A protein surface crowded with arginines poses a problem of both charge and shape. Each arginine ends in a flat, positively charged guanidinium group, carried on a flexible chain that is largely hydrocarbon, and a partner must accommodate both while competing with water. The surface here belongs to a MarR family transcriptional regulator from Acidimicrobiales, and the partner is a 73-residue minibinder. All structures and effects described below are computed predictions, evaluated where the two proteins meet, and none has been measured.

Target sequence: MDDHSADDVDLSTSADIDRLRVALIRVSRRIRTQARGDFSPSQLAVLGTIINHEPLTNSEIAEREHVRASTTSKIVDTLERAGLVRRTPDPDDRRRVQISVTDDGQVYADEVRAAGRTWLARQLEALDAGDVAIIGAAVPALERLLIGEPD

Starting binder: EPVTPGERRRFLEARFDLKRVYDAVVAKGRVTPVELLDLKEGLVDLEDYVLQLGPEYERLVADFIAEVKVIVR

Folding the sequences together gives this model.
């Protein structure tokens, strides 16, 4: 039996939709792991949330990440010890502590993103031109899939 | 404090995805280079969540993690 189903993806079927989901997950994981050696996925996710929404309290980070405050506190401790974030008293409520990114934290986040881009560029160079063109043409459609999704 | 629904969902998904690759490798009796990378990356994700969730969750997957580590070492 010739198996040509791998080359003929019909996104109207559940099996082919699952193939797309799996392909996207695998590529995303490979991009994320290119610079993750120093920090876990959860630690990098928290750093990104702080960069995007600073200043934040520990509770606000925990809410955005959908994790316990104690989990967030341990992650923030790790990032602070590494010099990537800082804790500062809230000027309006001395019992509250605000968390924000340092210059080093921003630089580190930029390096993680650059490492992922570099890996992806090398993978694209290894594909034939036809595949690269197909992937490039798909990018706007993938972006449209995300319209209406919350950050 | 109780584990949030989000924490539980991420753990379950990480375990399910890693187990799917592991079961396929065991059934074949060999691992491809792509599967090896999937196992290594899935371990990173699962161990990250286990560390956050604590000893109850560590016990749930300790044997499974050990089995995957034999393959990827």

The site has two parts. One is a helical stretch of the target bearing R26, R29, R30, R32 and T33, with S40, P41 and S42 nearby, and it faces mainly the binder's second helix. The other runs from target E65 through a loop of H66, V67 and R68 to T71, and it meets mainly the binder's N-terminal loop and first helix. Each mutant is made from the running best and compared with it, beginning with the starting binder.

The mutation Q52->N, in the binder's second helix, is predicted to bind better. Like glutamine, asparagine hydrogen bonds to target S42 and packs against T71, and the backbone hydrogen bond with R68 persists. The amide is simply held on a tether one carbon shorter, which may cost less flexibility to fix in place. Binder E1 also gains a hydrogen bond to the backbone of target A69. This mutant becomes the running best.

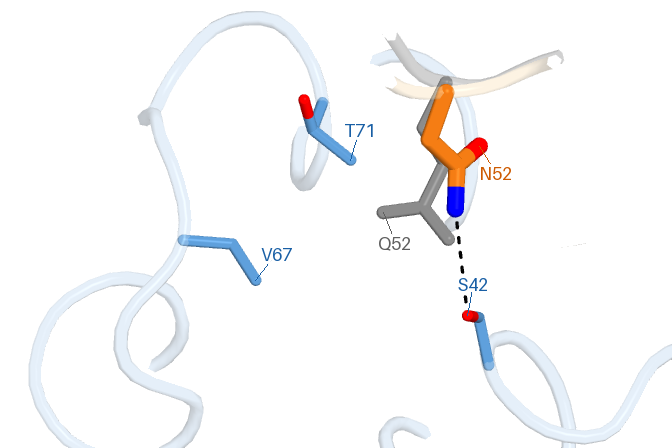
Q52->N beside target S42, V67 and T71, with the old side chain in gray, the new one in orange and the target's residues in blue. Dashes in these pictures mark polar contacts in a single prediction; a bond that most other predictions lack is treated as absent in the text.

In the first helix, R10->E is computed to be highly unfavorable. Arginine hydrogen bonds to the backbone of target E65, whereas the glutamate mutant yields no reliable model of the complex. A carboxylate cannot donate a hydrogen bond to a backbone carbonyl, and it would bring negative charge close to an acidic target residue. Either could account for the result, and R10 stays.

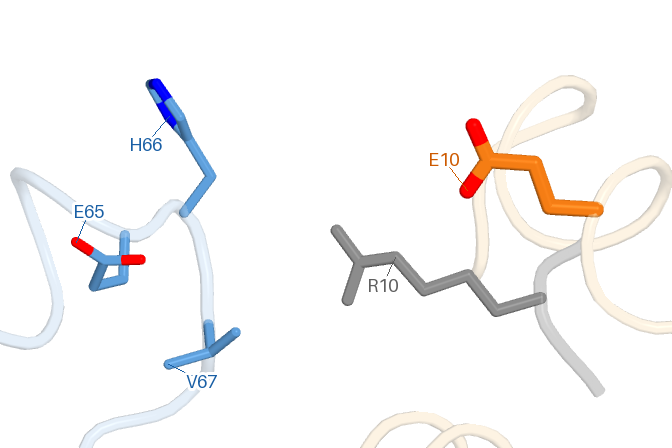
R10->E with target E65, H66 and V67.

One helical turn earlier, E7->A is predicted to bind far worse. The glutamate forms a salt bridge with target R68, hydrogen bonds to the R68 backbone and to T71, and lies against V67 and R68. Alanine has neither the reach nor the polar atoms for this arrangement, and the binder can no longer be placed with confidence. E7 is retained.

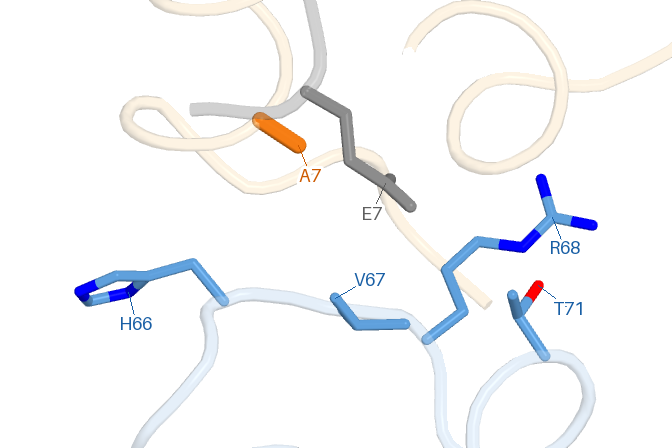
E7->A with target H66, V67, R68 and T71.

The mutation T4->W, in the N-terminal loop, is also computed to be strongly unfavorable. Threonine hydrogen bonds to the backbone of target H66 while resting against V67 and R68. With tryptophan, no convincing complex emerges. The likely difficulty is that a large indole replaces a compact hydroxyl-bearing side chain at a point where the two chains approach closely. Threonine remains.

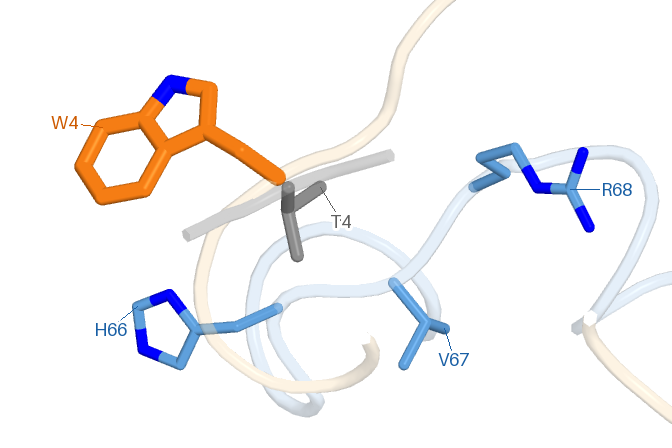
T4->W with target H66, V67 and R68.

On the second helix, D38->S is predicted to bind much worse. In the running best, the aspartate forms salt bridges with target R26 and R30. Serine is polar but neutral, so it cannot balance the charge of these arginines, and the mutant has no well-defined position on the target. Charge pairing appears to matter at this end of the site, and D38 is kept.

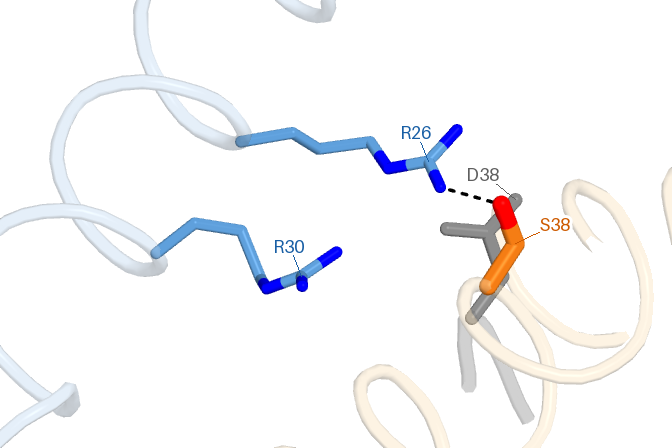
D38->S with target R26 and R30.

Farther along the same helix, V44->M is computed to be unfavorable. Both side chains pack against target P41, so the longer methionine finds no new partner. Elsewhere, binder E1 loses its hydrogen bond to the A69 backbone. The local contacts explain little, although a flexible side chain may disturb a fit that compact valine already achieves. The mutation is dropped.

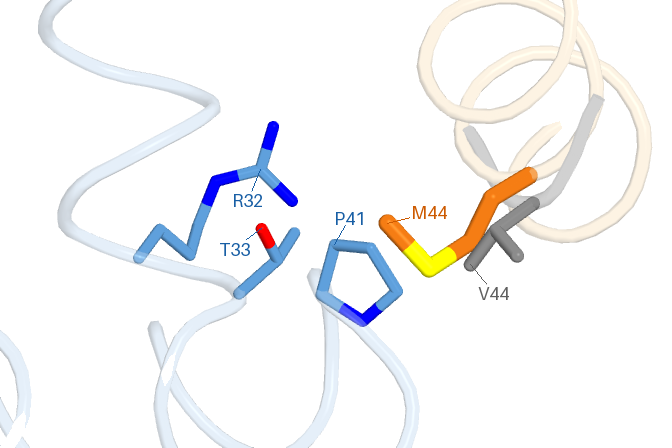
V44->M with target R32, T33 and P41.

At the next position, D45->F is predicted to bind far better. The aspartate makes salt bridges with target R29 and R32. Phenylalanine gives these up and instead packs against both arginines as well as T33 and P41, while binder E41 loses its packing against R29. Arginine's hydrocarbon chain and flat guanidinium group both suit an aromatic ring, as do the threonine methyl group and the proline ring. Covering this patch is probably worth more than the salt bridges, whose partners must shed water to form them. The running best now carries N52 and F45.

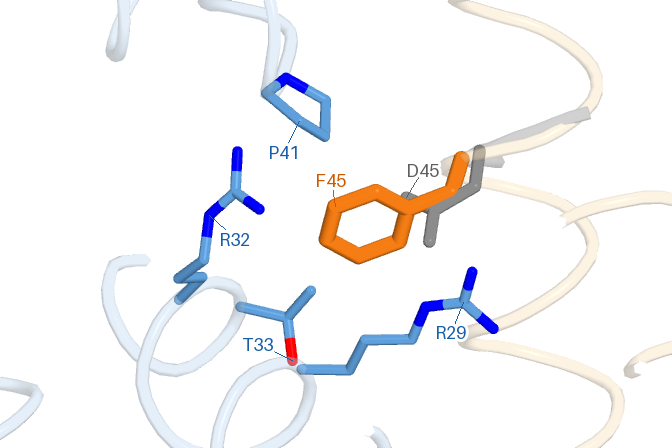
D45->F with target R29, R32, T33 and P41.

Back in the first helix, E7->L is computed to be very unfavorable. Leucine offers a sizable nonpolar surface that could in principle rest on target V67 and R68, yet the prediction settles on no dependable complex. It cannot reproduce the glutamate's salt bridge to R68 or its hydrogen bonds to the R68 backbone and T71. Bulk alone evidently does not replace them, and E7 stays.

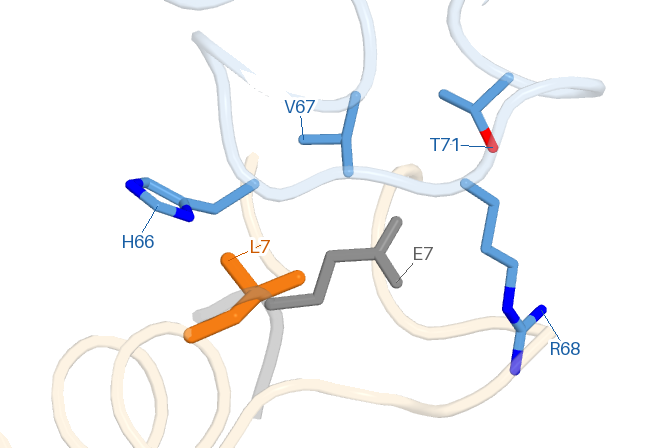
E7->L with target H66, V67, R68 and T71.

Near the N-terminus, P2->A leaves predicted binding essentially unchanged. Proline only grazes target R68, and alanine does the same. Binder E41 loses its packing against T33, with no evident cost. The backbone restraint imposed by proline seems to matter little here, and the running best keeps P2.

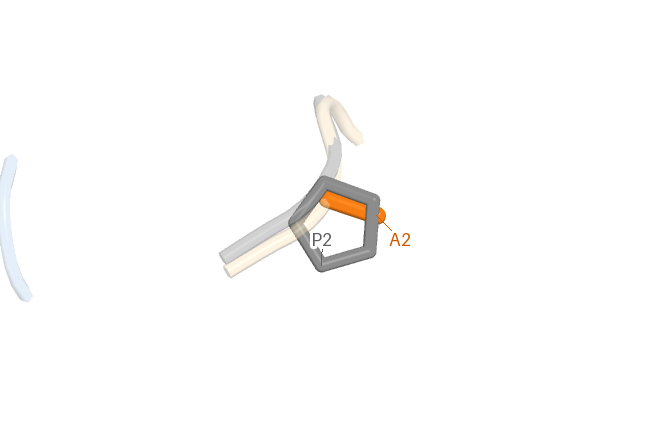
A close-up of P2->A, with no target residue near enough to be drawn.

The mutant F45->L is predicted to bind worse. Where phenylalanine lies against target R29, R32, T33 and P41, leucine retains only the contact with P41. Both residues are hydrophobic, so the comparison suggests that the breadth and flatness of the ring are what engage the arginines and the threonine. F45 is retained.

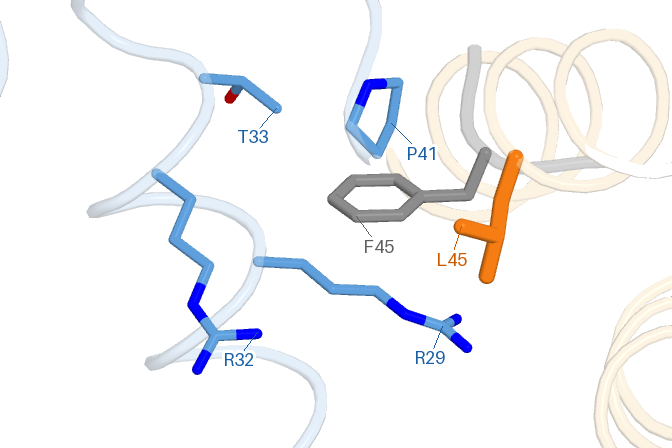
F45->L with target R29, R32, T33 and P41.

With E7->N, the computed effect is strongly unfavorable. Asparagine can form hydrogen bonds, but it is shorter than glutamate and has no charge to pair with target R68. As with alanine and leucine, the binder is not reliably located on the target. Polarity alone seems insufficient to engage R68 and T71, so the glutamate remains.

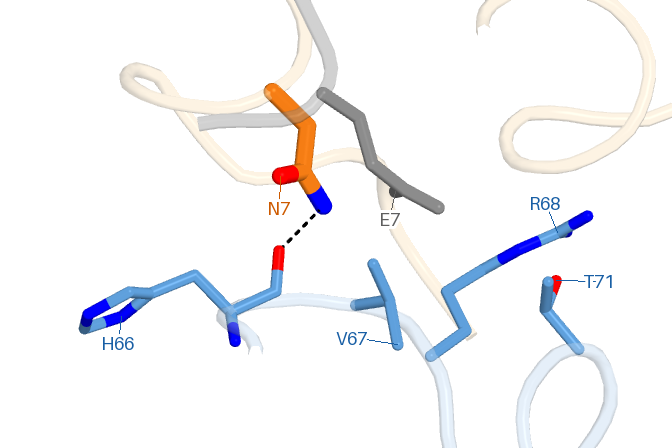
E7->N with target H66, V67, R68 and T71.

At the tip of the chain, E1->M is predicted to bind worse. Glutamate packs against target R68, whereas methionine makes only a glancing contact with it. Although no salt bridge is seen here, a negative charge may help hold the mobile end of the binder beside the arginine. The mutation is set aside.

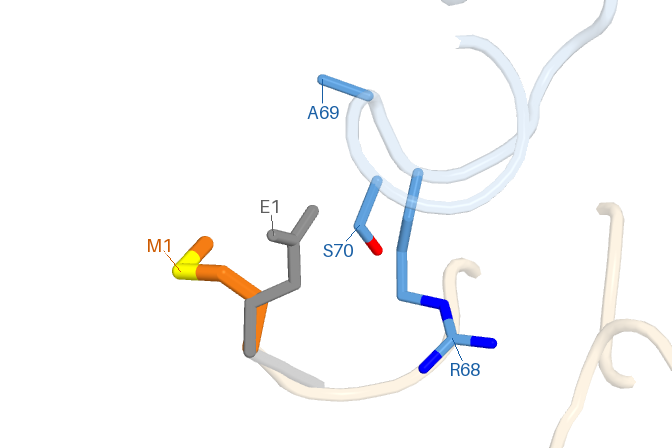
E1->M with target R68, A69 and S70.

The mutation F45->I is computed to be highly unfavorable. Isoleucine merely brushes target R29, R32 and P41, and loses the ring's contact with T33. Binder E41 also shifts its packing from R30 to R29. Isoleucine branches next to the backbone, which may leave it even less able than leucine to reach across the patch. Phenylalanine stays in the running best.

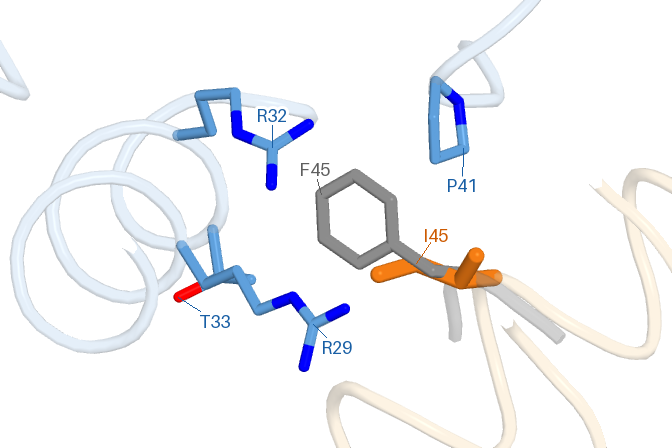
F45->I with target R29, R32, T33 and P41.

The mutant E7->I is predicted to bind far worse, and it gives no trustworthy bound structure. Isoleucine has nothing to offer the charge of target R68, its backbone or the hydroxyl of T71. Small, nonpolar and neutral polar replacements have now fared alike, which points to a need for the carboxylate, perhaps at just the reach that glutamate provides. E7 is kept.

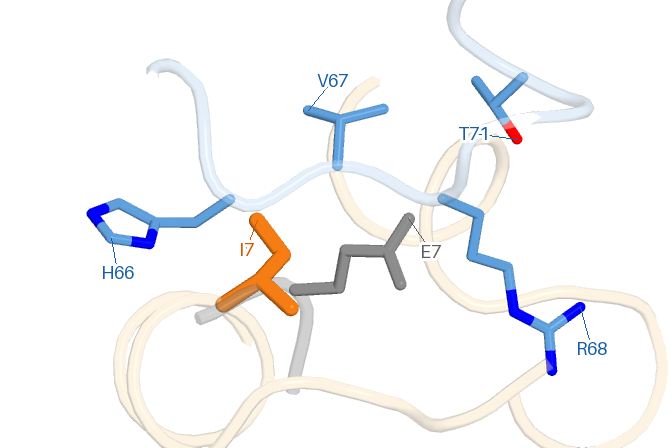
E7->I with target H66, V67, R68 and T71.

The change E1->D is computed to be about neutral. Aspartate packs against target R68 just as glutamate does, despite its shorter chain. Set beside the methionine result, this suggests that charge matters more than length at the first position. With no clear gain, the running best keeps E1.

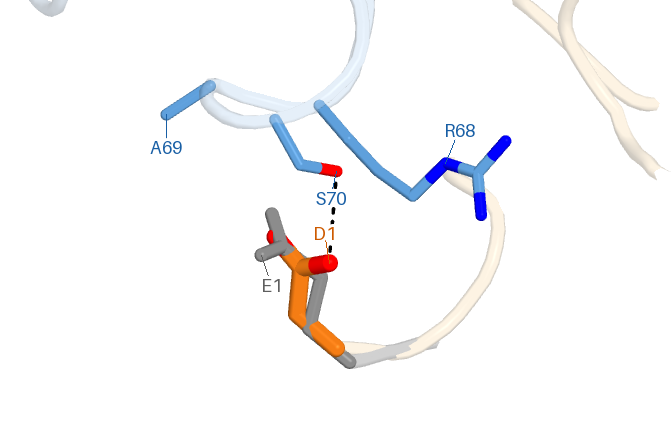
E1->D with target R68, A69 and S70.

In the second helix, L53->R is predicted to bind much worse. Leucine has only marginal contact with target R68, yet the arginine mutant produces no credible complex. The loss of so slight a contact hardly explains this. The new positive charge may repel R68, or leucine may be needed for the binder's own packing. L53 remains.

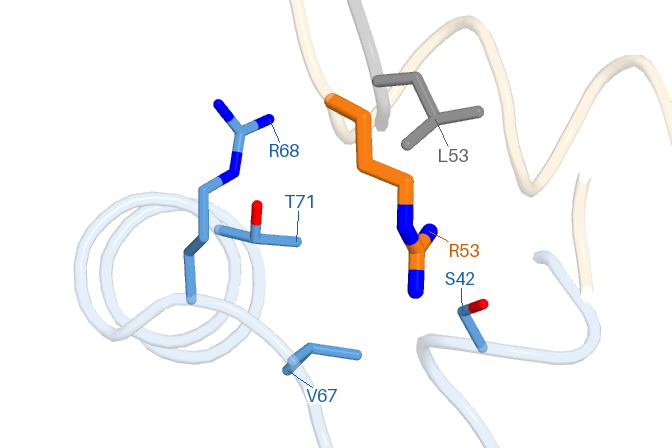
L53->R with target S42, V67, R68 and T71.

The mutation E41->S, in the same helix, is computed to be favorable. Glutamate forms a salt bridge with target R30, hydrogen bonds to T33 and packs against both, whereas serine only skims R29, R30 and T33. The gains appear elsewhere: binder D17 forms a salt bridge with R29, and binder V44 now packs against T33. A smaller side chain may let these neighbors settle against the target, more than repaying the lost contacts. S41 joins N52 and F45 in the running best.

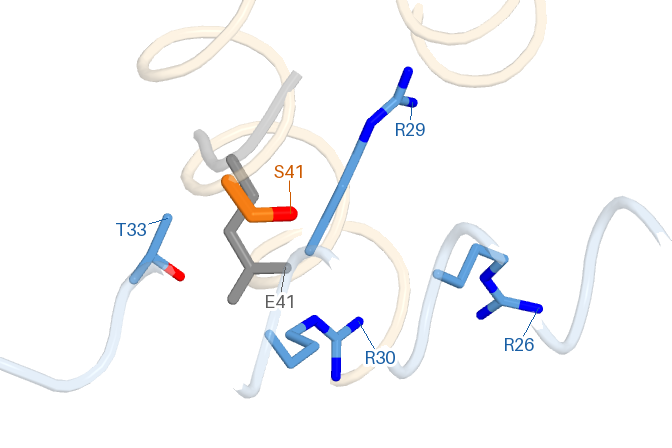
E41->S with target R26, R29, R30 and T33.

In the N-terminal loop, T4->R is predicted to bind worse. Arginine still packs against target H66, V67 and R68, and it adds a salt bridge to E63. However, threonine's hydrogen bond to the H66 backbone is replaced by one to the V67 backbone. Together with the tryptophan result, this suggests that a compact residue bonded to H66 fits the loop better than a large one, even one that finds a new partner. T4 is retained.

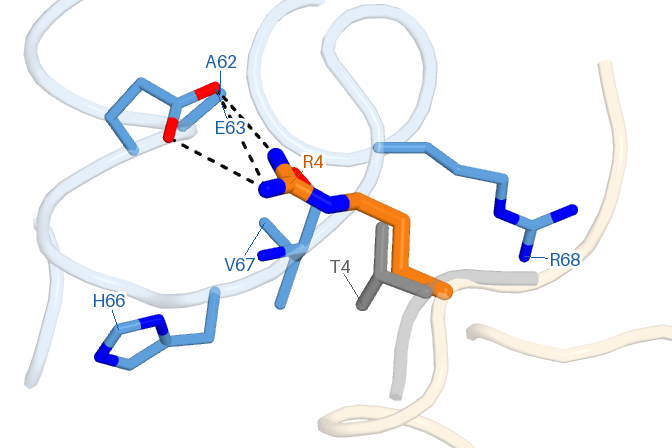
T4->R with target A62, E63, H66, V67 and R68.

In the first helix, V21->T makes no appreciable difference to predicted binding. Valine has no consistent contact with the target, and the similarly shaped threonine just reaches the edge of R26. Its hydroxyl forms no hydrogen bond across the interface, and the mutation is not carried forward.

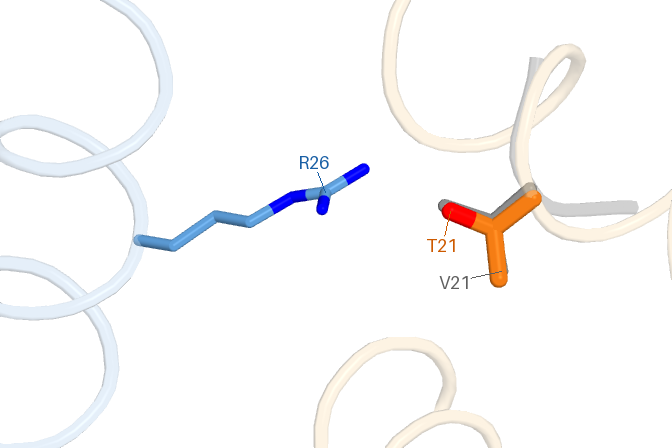
V21->T with target R26.

The best design overall combines Q52->N, D45->F and E41->S. It is predicted to bind far better than the starting binder, and its interface is modelled with confidence.

Final binder: EPVTPGERRRFLEARFDLKRVYDAVVAKGRVTPVELLDLKSGLVFLEDYVLNLGPEYERLVADFIAEVKVIVR

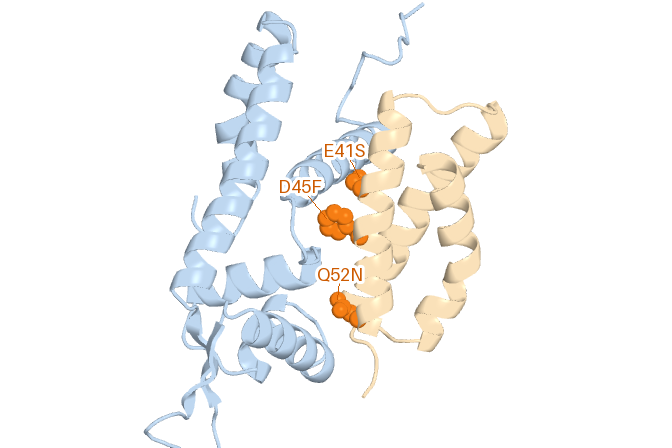
The whole final complex, with the target in pale blue, the binder in pale orange and the side chains that differ from the start as orange spheres.

Along the target's loop, the predictions favor precise polar contacts: glutamate at binder position 7 for R68 and T71, threonine at 4 for the H66 backbone, and arginine at 10 for the E65 backbone. Position 1 accepts either acidic residue, and the short amide of N52 suits S42 and T71. Binder D48 hydrogen bonds to target S40 and S42 in both the starting and final designs, though its importance is untested. The changes to avoid on this side are an uncharged residue at 7 or 1, a large one at 4, a charge reversal at 10 and arginine at 53.

Along the arginine-rich helix, the predictions favor a mixture of charge and packing. Aspartate at binder position 38 pairs with target R26, while an aromatic ring at 45 covers R29, R32, T33 and P41. Compact valine at 44 and a small serine at 41 complete the fit, with binder D17 meeting R29. Removing the charge at 38, lengthening 44 to methionine or placing a branched aliphatic residue at 45 is computed to be unfavorable. An arginine on this target does not always call for an acid opposite it, since the models prefer the salt bridges at positions 7 and 38 but improve when those at 41 and 45 are given up.